# Antibody mutations against a heavy-metal-associated domain

The target is a heavy-metal-associated domain-containing protein from Betaproteobacteria.

Target sequence: MYQFNVEGMTCDHCAASITRSVQSVDPKAAVAVDIPSEQVRVETARSLADIEAAIVEAGYTVNSRHD

Starting antibody Fv, numbered sequentially along each chain: VH: EVQLVQSGAEVKKPGESLKISCKGSGYKFILSKIGWVRQMPGKGLEWMGMIRPYFSEIYYSEKFKVQVTISADKSISTAYLQWSSLKASDTAMYYCARIIGGTPNKTLYWGQGTLVTVSS VL: DIVMTQTPLSLSVTPGQPASISCRSSQSLLDDLGFQLLHWYLQKPGQSPQLLIYNASYRASGVPDRFSGSGSGTDFTLKISRVEAEDVGVYYCMQSLEFSLTFGQGTKVEIK

A model of the two together, with the target as the first chain:
Amino acid sequence: MYQFNVEGMTCDHCAASITRSVQSVDPKAAVAVDIPSEQVRVETARSLADIEAAIVEAGYTVNSRHD
Amino acid sequence: EVQLVQSGAEVKKPGESLKISCKGSGYKFILSKIGWVRQMPGKGLEWMGMIRPYFSEIYYSEKFKVQVTISADKSISTAYLQWSSLKASDTAMYYCARIIGGTPNKTLYWGQGTLVTVSS
Amino acid sequence: DIVMTQTPLSLSVTPGQPASISCRSSQSLLDDLGFQLLHWYLQKPGQSPQLLIYNASYRASGVPDRFSGSGSGTDFTLKISRVEAEDVGVYYCMQSLEFSLTFGQGTKVEIK
């Protein structure tokens, strides 16, 4: 389980965009997005760096991360 | 500011090789997808394929997958499109584009284009 | 590949008059989250394409409000409420539902 503080989640489709980008890296990943708290939680077998890259590829800024 | 700067115009003969470049700046290049689009003279836009530099993943459209090679050098924030043997039918404008957003917001930010002319 | 068909292929418009461009896809562009993955680009003479409308109806930053998009499923429309001289060029629709992106044939807009 990784947790990311993610900036730029300003639209209704942000959760979907992030979820799809993460699942393009790991199709089995479980993604939970909480827009008010700016948090994204990911359960995955992939590395923290791979998941961060997927979030940034979707167009969002990652401010912090922890596992 | 985000910029995609492509290499200059090329005049080549059939059978010659060519590698054109697209340098990105003002963003994290390694974490962005880069696509290539062909526009033949007086014609519309054709998607050629894309690269995900961080993941080293390359996706070609079916029409182009054996005709060109897409690559990137992450250390200099540059994507490439190359031909091993040019044909006169490769005469076209070639654009690189940064793919912005994931699904569903897959939109394009375009470079200035590279004109490739192949003639005897 | 998803085939994108634009009509008309060319348009000659009196300045200040409206223009309408249609784009039809060979399959629905609605994703499983309810978004229409259809975008409109303008390529002005001698320039690279620029984004006008994304997700069928959202104007890109800096795009004048005389441009509007609508439609769903397989049928989409770009409208210009009053065509100006700076609006000349070729308009393309593009789908992003699949990783193999495809464009319509383009609609050339001219002032008469």
């Amino acid at each position: 389980m990784y947790q990311f503080n993610v900036e730029g989640m300003t639209c209704d489709h942000c959760a979907a965009s992030i979820t799809r980008s993460v699942q393009s890296v790991d199709p089995k990943a479980a993604v939970a997005v909480d827009i008010p708290s700016e948090q994204v939680r990911v359960e995955t077998a992939r590395s923290l760096a791979d998941i961060e890259a997927a979030i940034v590829e979707a167009g969002y800024t990652v401010n912090s991360r922890h596992d | 500011e985000v910029q995609l700067v492509q290499s200059g115009a090329e005049v080549k003969k059939p059978g010659e090789s060519l590698k054109i470049s697209c340098k990105g700046s003002g963003y994290k290049f390694i974490l962005s997808k880069i696509g290539w689009v062909r526009q033949m003279p007086g014609k519309g836009l054709e998607w050629m394929g894309m690269i995900r530099p961080y993941f080293s993943e390359i996706y070609y459209s079916e029409k182009f997958k054996v005709q060109v090679t897409i690559s990137a050098d992450k250390s200099i924030s540059t994507a490439y499109l190359q031909w091993s043997s040019l044909k006169a039918s490769d005469t076209a404008m070639y654009y690189c584009a940064r793919i912005i957003g994931g699904t569903p917001n897959k939109t394009l930010y375009w470079g200035q284009g590279t004109l490739v002319t192949v003639s005897s | 590949d998803i085939v994108m068909t634009q009509t008309p292929l060319s348009l000659s418009v009196t300045p200040g008059q409206p223009a309408s461009i249609s784009c039809r896809s060979s399959q629905s562009l609605l994703d499983d989250l309810g978004f229409q993955l259809l975008h409109w680009y303008l390529q002005k003479p001698g320039q690279s394409p620029q984004l006008l409308i994304y997700n069928a109806s959202y104007r890109a930053s800096g795009v004048p409000d005389r441009f509007s998009g609508s439609g769903s499923g397989t049928d989409f429309t770009l409208k210009i409420s009053r065509v100006e001289a700076e609006d000349v060029g070729v308009y393309y629709c593009m789908q992003s539902l699949e990783f193999s992106l495809t464009f319509g044939q383009g609609t050339k807009v001219e002032i008469k």

All structures and binding changes here are computed predictions, not measurements.

## Trial 1

Is complex formation favoured or disfavoured by heavy-chain R52K with light-chain F35Y?

Prediction: Strongly disfavoured, so the starting antibody remains the working design. Heavy-chain R52 forms a hydrogen bond to target S24 and a salt bridge with target E57, while light-chain F35 rests against target H13. The variant cannot be placed reliably on the target. Lysine keeps the charge but lacks arginine's branched hydrogen-bonding group, which may matter, though the tyrosine's added hydroxyl could also be responsible.

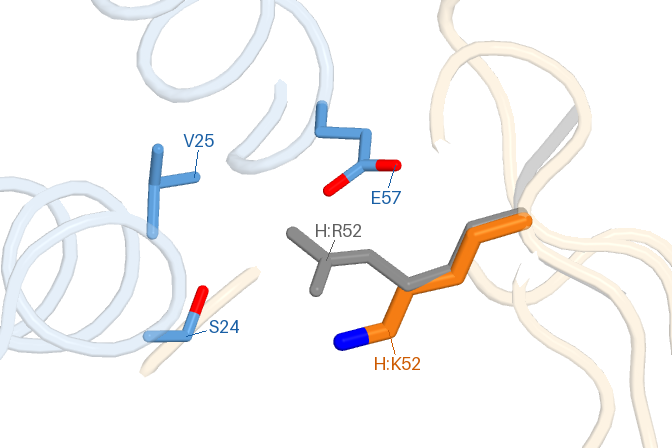
Heavy-chain R52K overlaid on the earlier pose, with the old side chain gray, the new one orange and target S24, V25 and E57 blue. Dashes in these pictures mark polar contacts in a single prediction; the description keeps to bonds found in a majority of the models.

## Trial 2

Would I regret ordering heavy-chain R52A with light-chain F35Y?

Prediction: Probably; modelled binding gets far worse, and the pair is dropped. No dependable pose emerges. Alanine can supply neither of arginine's polar links to target S24 and E57. Since light-chain F35Y accompanies both replacements, however, the arginine's own importance remains an inference.

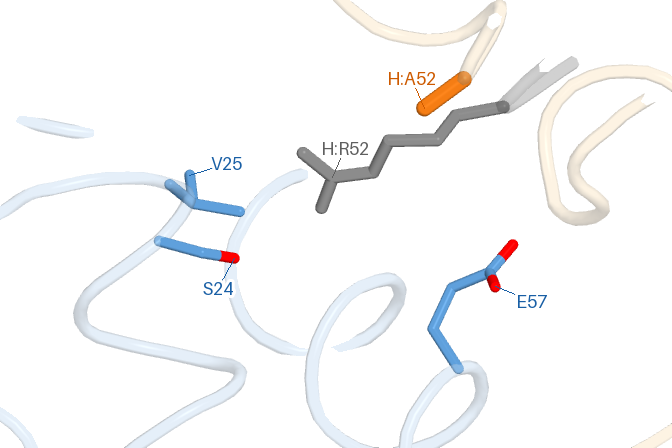
Heavy-chain R52A beside target S24, V25 and E57.

## Trial 3

Could you tell me whether heavy-chain F55M is likely to hurt the interaction?

Prediction: Yes, it likely hurts it badly, so phenylalanine stays. Its ring lies against target V25, D50, A53 and E57, whereas the methionine variant has no clear binding position. Methionine is also hydrophobic, which suggests that this patch needs the broad, rigid shape of a ring as well.

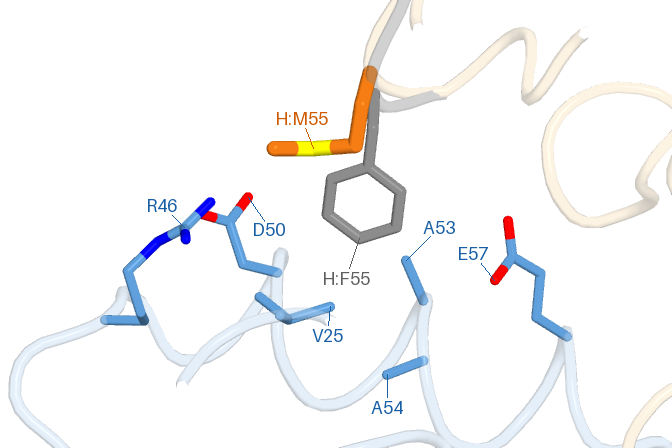
Heavy-chain F55M overlaid on the earlier pose, among target V25, D50, A53 and E57.

## Trial 4

Does heavy-chain K33Y with light-chain L33W favour or disfavour complex formation?

Prediction: It strongly disfavours it, and neither mutation is kept. Heavy-chain K33 lies against target E57, and light-chain L33 against target A16 and R20. The variant's placement is too uncertain to show new contacts. Losing a positive charge beside glutamate could contribute, as could crowding by either larger ring.

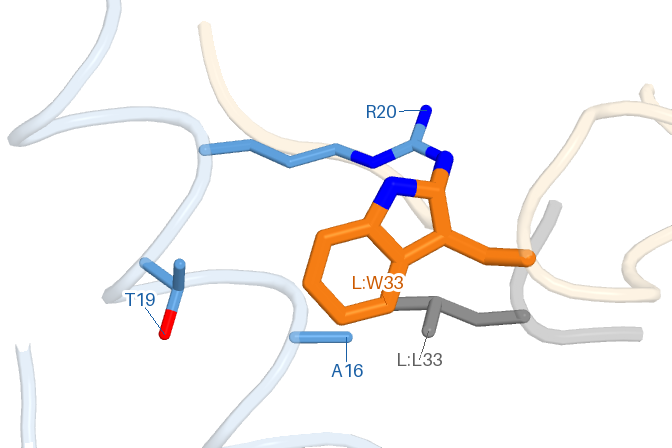
Light-chain L33W near target A16, T19 and R20.

## Trial 5

Is heavy-chain Y54A something I'd regret ordering, binding-wise?

Prediction: Probably; expected binding falls sharply, and the working design is unchanged. The tyrosine hydrogen-bonds to target D50 and covers both D50 and A53. With alanine, no convincing complex is predicted. This mutation stands alone, so the tyrosine appears important, although its packing and hydrogen bonding cannot be weighed separately.

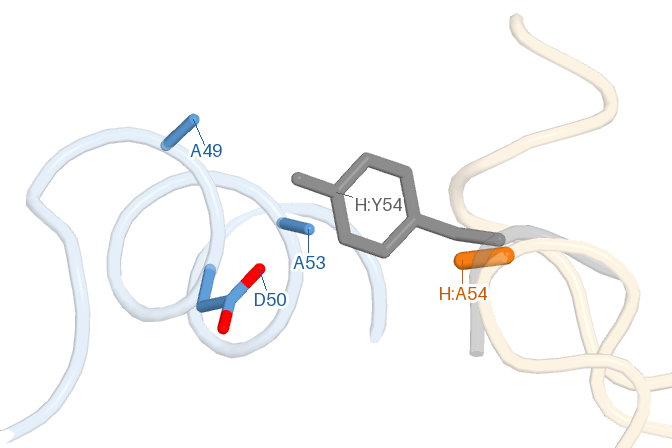
Heavy-chain Y54A overlaid on the earlier pose, beside target A49, D50 and A53.

## Trial 6

Is heavy-chain L31Y likely to hurt the interaction?

Prediction: No, it should actually help, and it enters the working design. In CDR-H1, leucine touches target A53 and V56. Tyrosine keeps both contacts, and its backbone gains a hydrogen bond to the backbone of target E57. The larger ring may seat the loop better against these small nonpolar side chains on the helix.

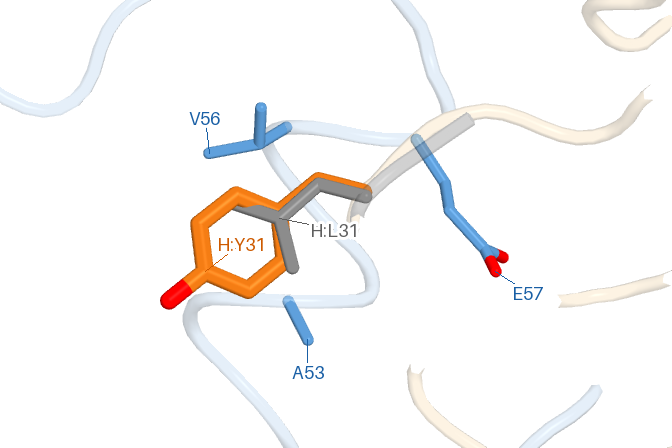
Heavy-chain L31Y against target A53, V56 and E57.

## Trial 7

Is complex formation favoured or disfavoured by heavy-chain Y31T with light-chain Y58Q?

Prediction: Disfavoured, so both tyrosines stay. Threonine still reaches target A53 and V56 but loses the backbone bond to E57. In CDR-L2, light-chain Y58 leans on target H13, while glutamine finds no lasting contact. Light-chain F35 also parts from target A16. Less aromatic surface could explain the decline at either mutated site.

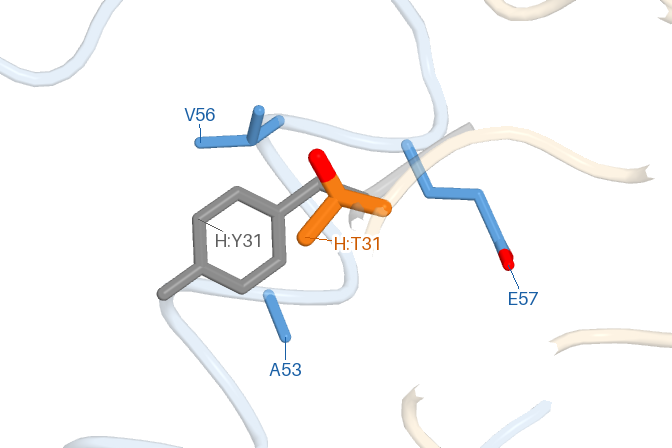
Heavy-chain Y31T beside target A53, V56 and E57.

## Trial 8

Would I regret ordering heavy-chain G101L with light-chain L33F?

Prediction: No, computed binding improves, and both are carried forward. In CDR-H3, glycine has no stable target contact, and leucine only grazes target S17. In CDR-L1, phenylalanine keeps leucine's contact with target A16 and extends to T19.

Elsewhere, heavy-chain G102 gains a hydrogen bond with target A58, backbone to backbone. Light-chain L37 and F99 meet target R20 and S24, respectively, while heavy-chain F55 loses touch with target E57. Broader coverage of the target may explain the gain, but neither mutation can take sole credit.

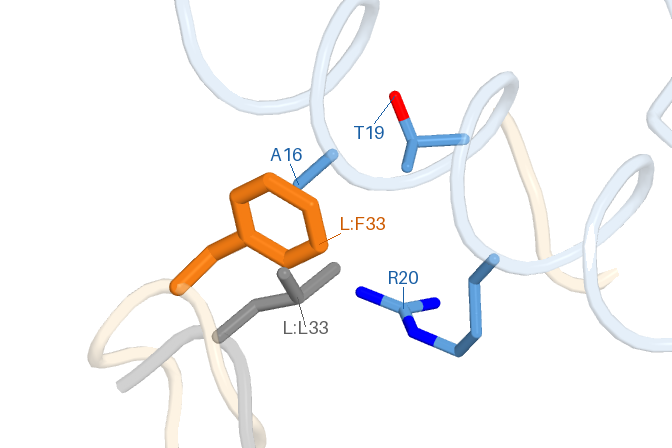
Light-chain L33F against target A16, T19 and R20.

## Trial 9

Could you let me know whether heavy-chain F55K is likely to hurt the interaction?

Prediction: Yes, it likely does severe harm, and it is discarded. Phenylalanine covers target V25, D50 and A53, while the lysine variant yields no trustworthy pose. A flexible, charged side chain is probably a poor substitute for a ring on this partly nonpolar surface.

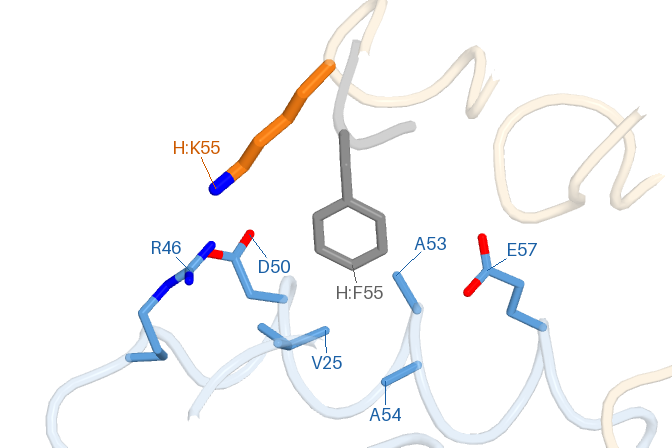
Heavy-chain F55K overlaid on the earlier pose, near target V25, R46, D50 and A53.

## Trial 10

Does light-chain N55L favour or disfavour complex formation?

Prediction: Neither; formation is about the same, and asparagine stays. It both touches and hydrogen-bonds to target H13, whereas leucine keeps only the packing. Light-chain Y58 also leaves target H13, but heavy-chain T103 gains contact with target G59, and light-chain D31 with target R20. These changes may offset one another.

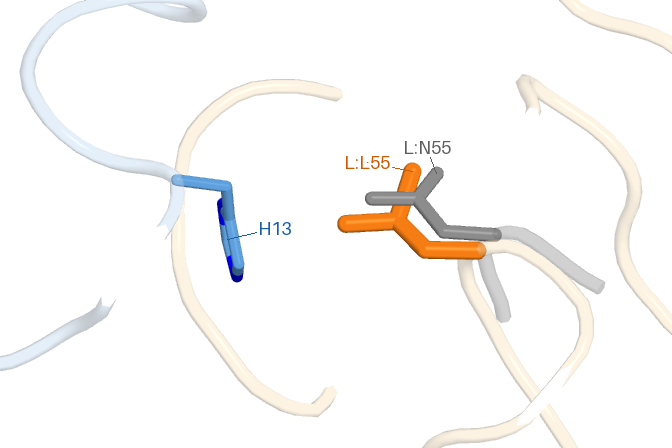
Light-chain N55L beside target H13.

## Trial 11

Is heavy-chain P53V/T103G something I'd regret ordering?

Prediction: No, it improves predicted binding, and both join the working design. Neither proline nor valine at heavy-chain position 53 holds a target contact. Heavy-chain T103 only brushes target Y60, but glycine makes a backbone hydrogen bond to it. Heavy-chain P104 now meets target G8, and the backbone of light-chain L97 bonds to target R20.

The gain comes despite losing the salt bridge from light-chain D31 to target R20 and the hydrogen bond from light-chain N55 to target H13. Glycine's flexibility may let CDR-H3 fit the target's loops, though replacing proline could also help indirectly.

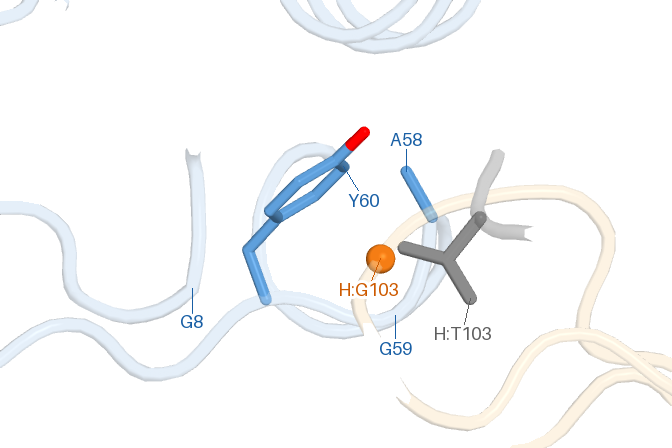
Heavy-chain T103G among target G8, A58, G59 and Y60.

## Trial 12

Is heavy-chain G102V with light-chain F99L likely to hurt the interaction?

Prediction: Yes, it likely hurts it, and the pair is set aside. Valine touches target H13 but gives up glycine's backbone bond with target A58. Leucine fails to keep phenylalanine's contact with target S24. The backbone bonds from heavy-chain G103 to target Y60 and light-chain L97 to target R20 also vanish, as does the packing of heavy-chain R52 on target E57. Branched valine may distort the loop, or the missing ring may loosen the fit.

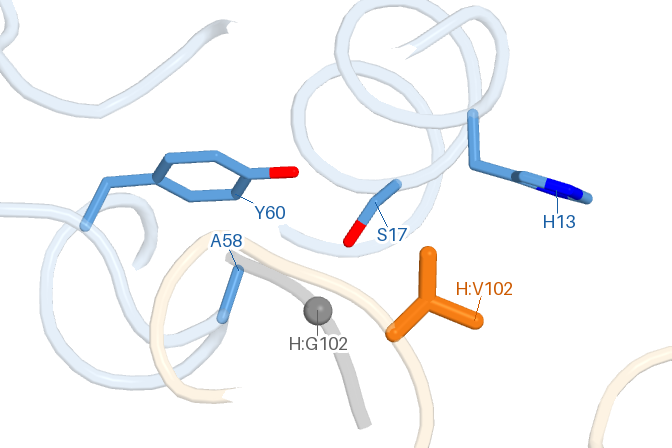
Heavy-chain G102V near target H13, S17, A58 and Y60.

## Trial 13

Is complex formation favoured or disfavoured by heavy-chain K33R with light-chain N55E?

Prediction: Neither; formation is essentially unaffected, and the working design stands. Arginine keeps lysine's packing on target E57 and adds a salt bridge to it, plus a hydrogen bond to target S21. Glutamate packs against and hydrogen-bonds to target H13, which asparagine now only skims. Heavy-chain F55 also regains target E57. These added contacts do not explain the flat outcome, though the cost of stripping water from charged groups might.

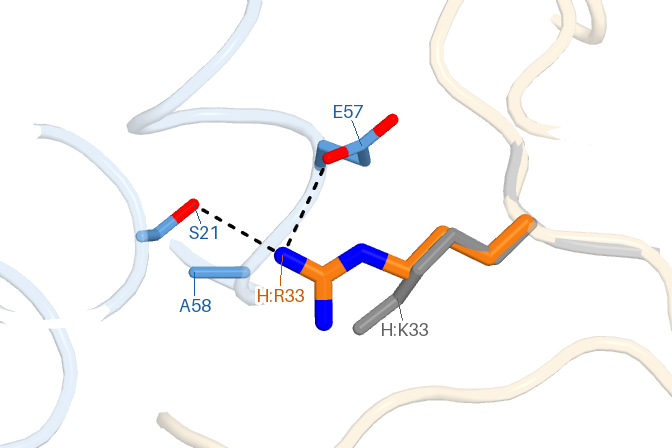
Heavy-chain K33R beside target S21, E57 and A58.

## Trial 14

Would I regret ordering heavy-chain F55K in the current working design?

Prediction: Probably; modelled binding is far worse, so phenylalanine remains. Its contacts with target V25, D50, A53 and A54 give way to a lysine salt bridge with D50, close to the like charge of target R46. Heavy-chain R52 loses its hydrogen bond to target S24, while heavy-chain G103 gains a backbone bond with target A58. Lost packing and charge repulsion apparently outweigh the new bonds.

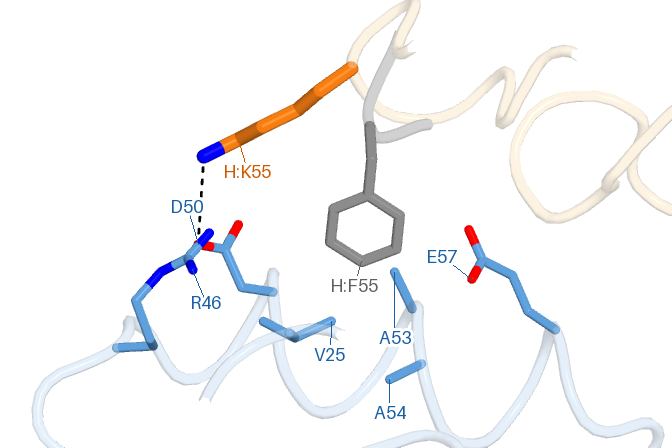
Heavy-chain F55K among target V25, R46, D50, A53 and A54.

## Trial 15

Could you tell me whether light-chain F33Q/F99S is likely to hurt the interaction?

Prediction: Yes, it likely weakens it, and both rings are retained. Glutamine touches target A16 but loses T19, and serine lets go of target S24. Heavy-chain R52, F55 and P104 also lose packing on target E57, A54 and G8, respectively. One or both rings may help steady the whole interface.

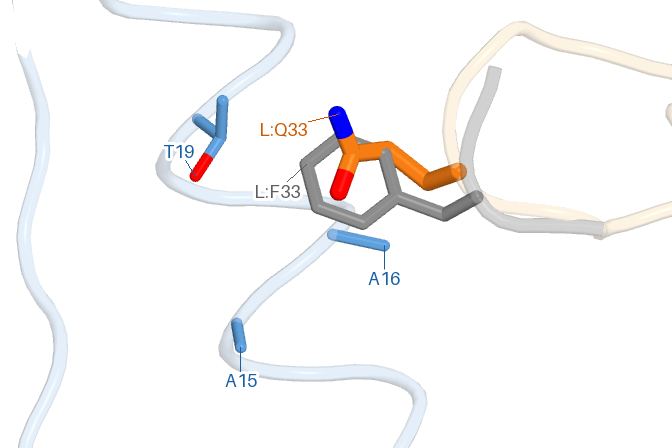
Light-chain F33Q beside target A15, A16 and T19.

## Trial 16

Does light-chain L97W favour or disfavour complex formation?

Prediction: Neither; formation stays about the same, and leucine is kept. Both residues hydrogen-bond to target R20 through their backbone, which probably explains why swapping this CDR-L3 side chain matters little.

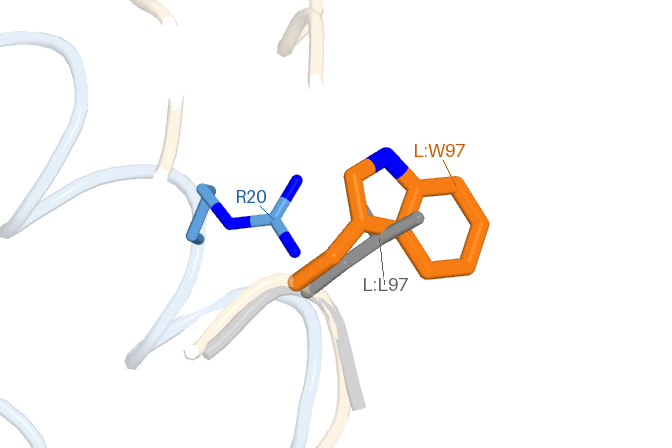
Light-chain L97W beside target R20.

## What this target wants from a binder

The best design carries heavy-chain L31Y/P53V/G101L/T103G and light-chain L33F. It is predicted to bind far better than the start, with a confidently modelled interface.

Final sequence: VH: EVQLVQSGAEVKKPGESLKISCKGSGYKFIYSKIGWVRQMPGKGLEWMGMIRVYFSEIYYSEKFKVQVTISADKSISTAYLQWSSLKASDTAMYYCARIILGGPNKTLYWGQGTLVTVSS VL: DIVMTQTPLSLSVTPGQPASISCRSSQSLLDDFGFQLLHWYLQKPGQSPQLLIYNASYRASGVPDRFSGSGSGTDFTLKISRVEAEDVGVYYCMQSLEFSLTFGQGTKVEIK

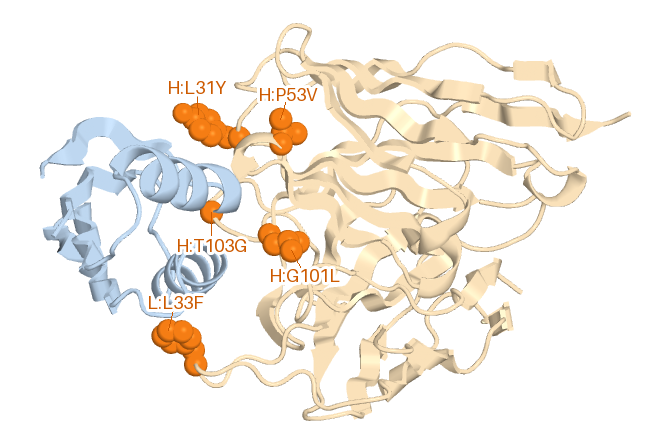
The whole final complex, with the target pale blue, the binder pale orange and side chains that differ from the start as orange spheres.

The predictions favour aromatic side chains along the target helix that carries D50, A53 and V56. Heavy-chain Y31, Y54 and F55 are each supported by single mutations. Nearby, heavy-chain R52 links target S24 and E57, and a positive residue at heavy-chain position 33 appears to suit E57, although both positions are tested only in paired mutations.

On the target helix carrying A16, T19 and S24, the favoured designs have light-chain F33 and F99. In CDR-H3, they have heavy-chain G102 and G103, whose backbones bond to target A58 and Y60. These preferences also rest on paired mutations. Light-chain positions 55 and 97 seem more tolerant.

The predictions argue against methionine or lysine at heavy-chain position 55, against alanine at heavy-chain position 54 and, less certainly, against adding bulk at heavy-chain position 102 or removing the light-chain rings. Extra salt bridges and hydrogen bonds do not reliably improve predicted binding, least of all when they replace a well-seated ring.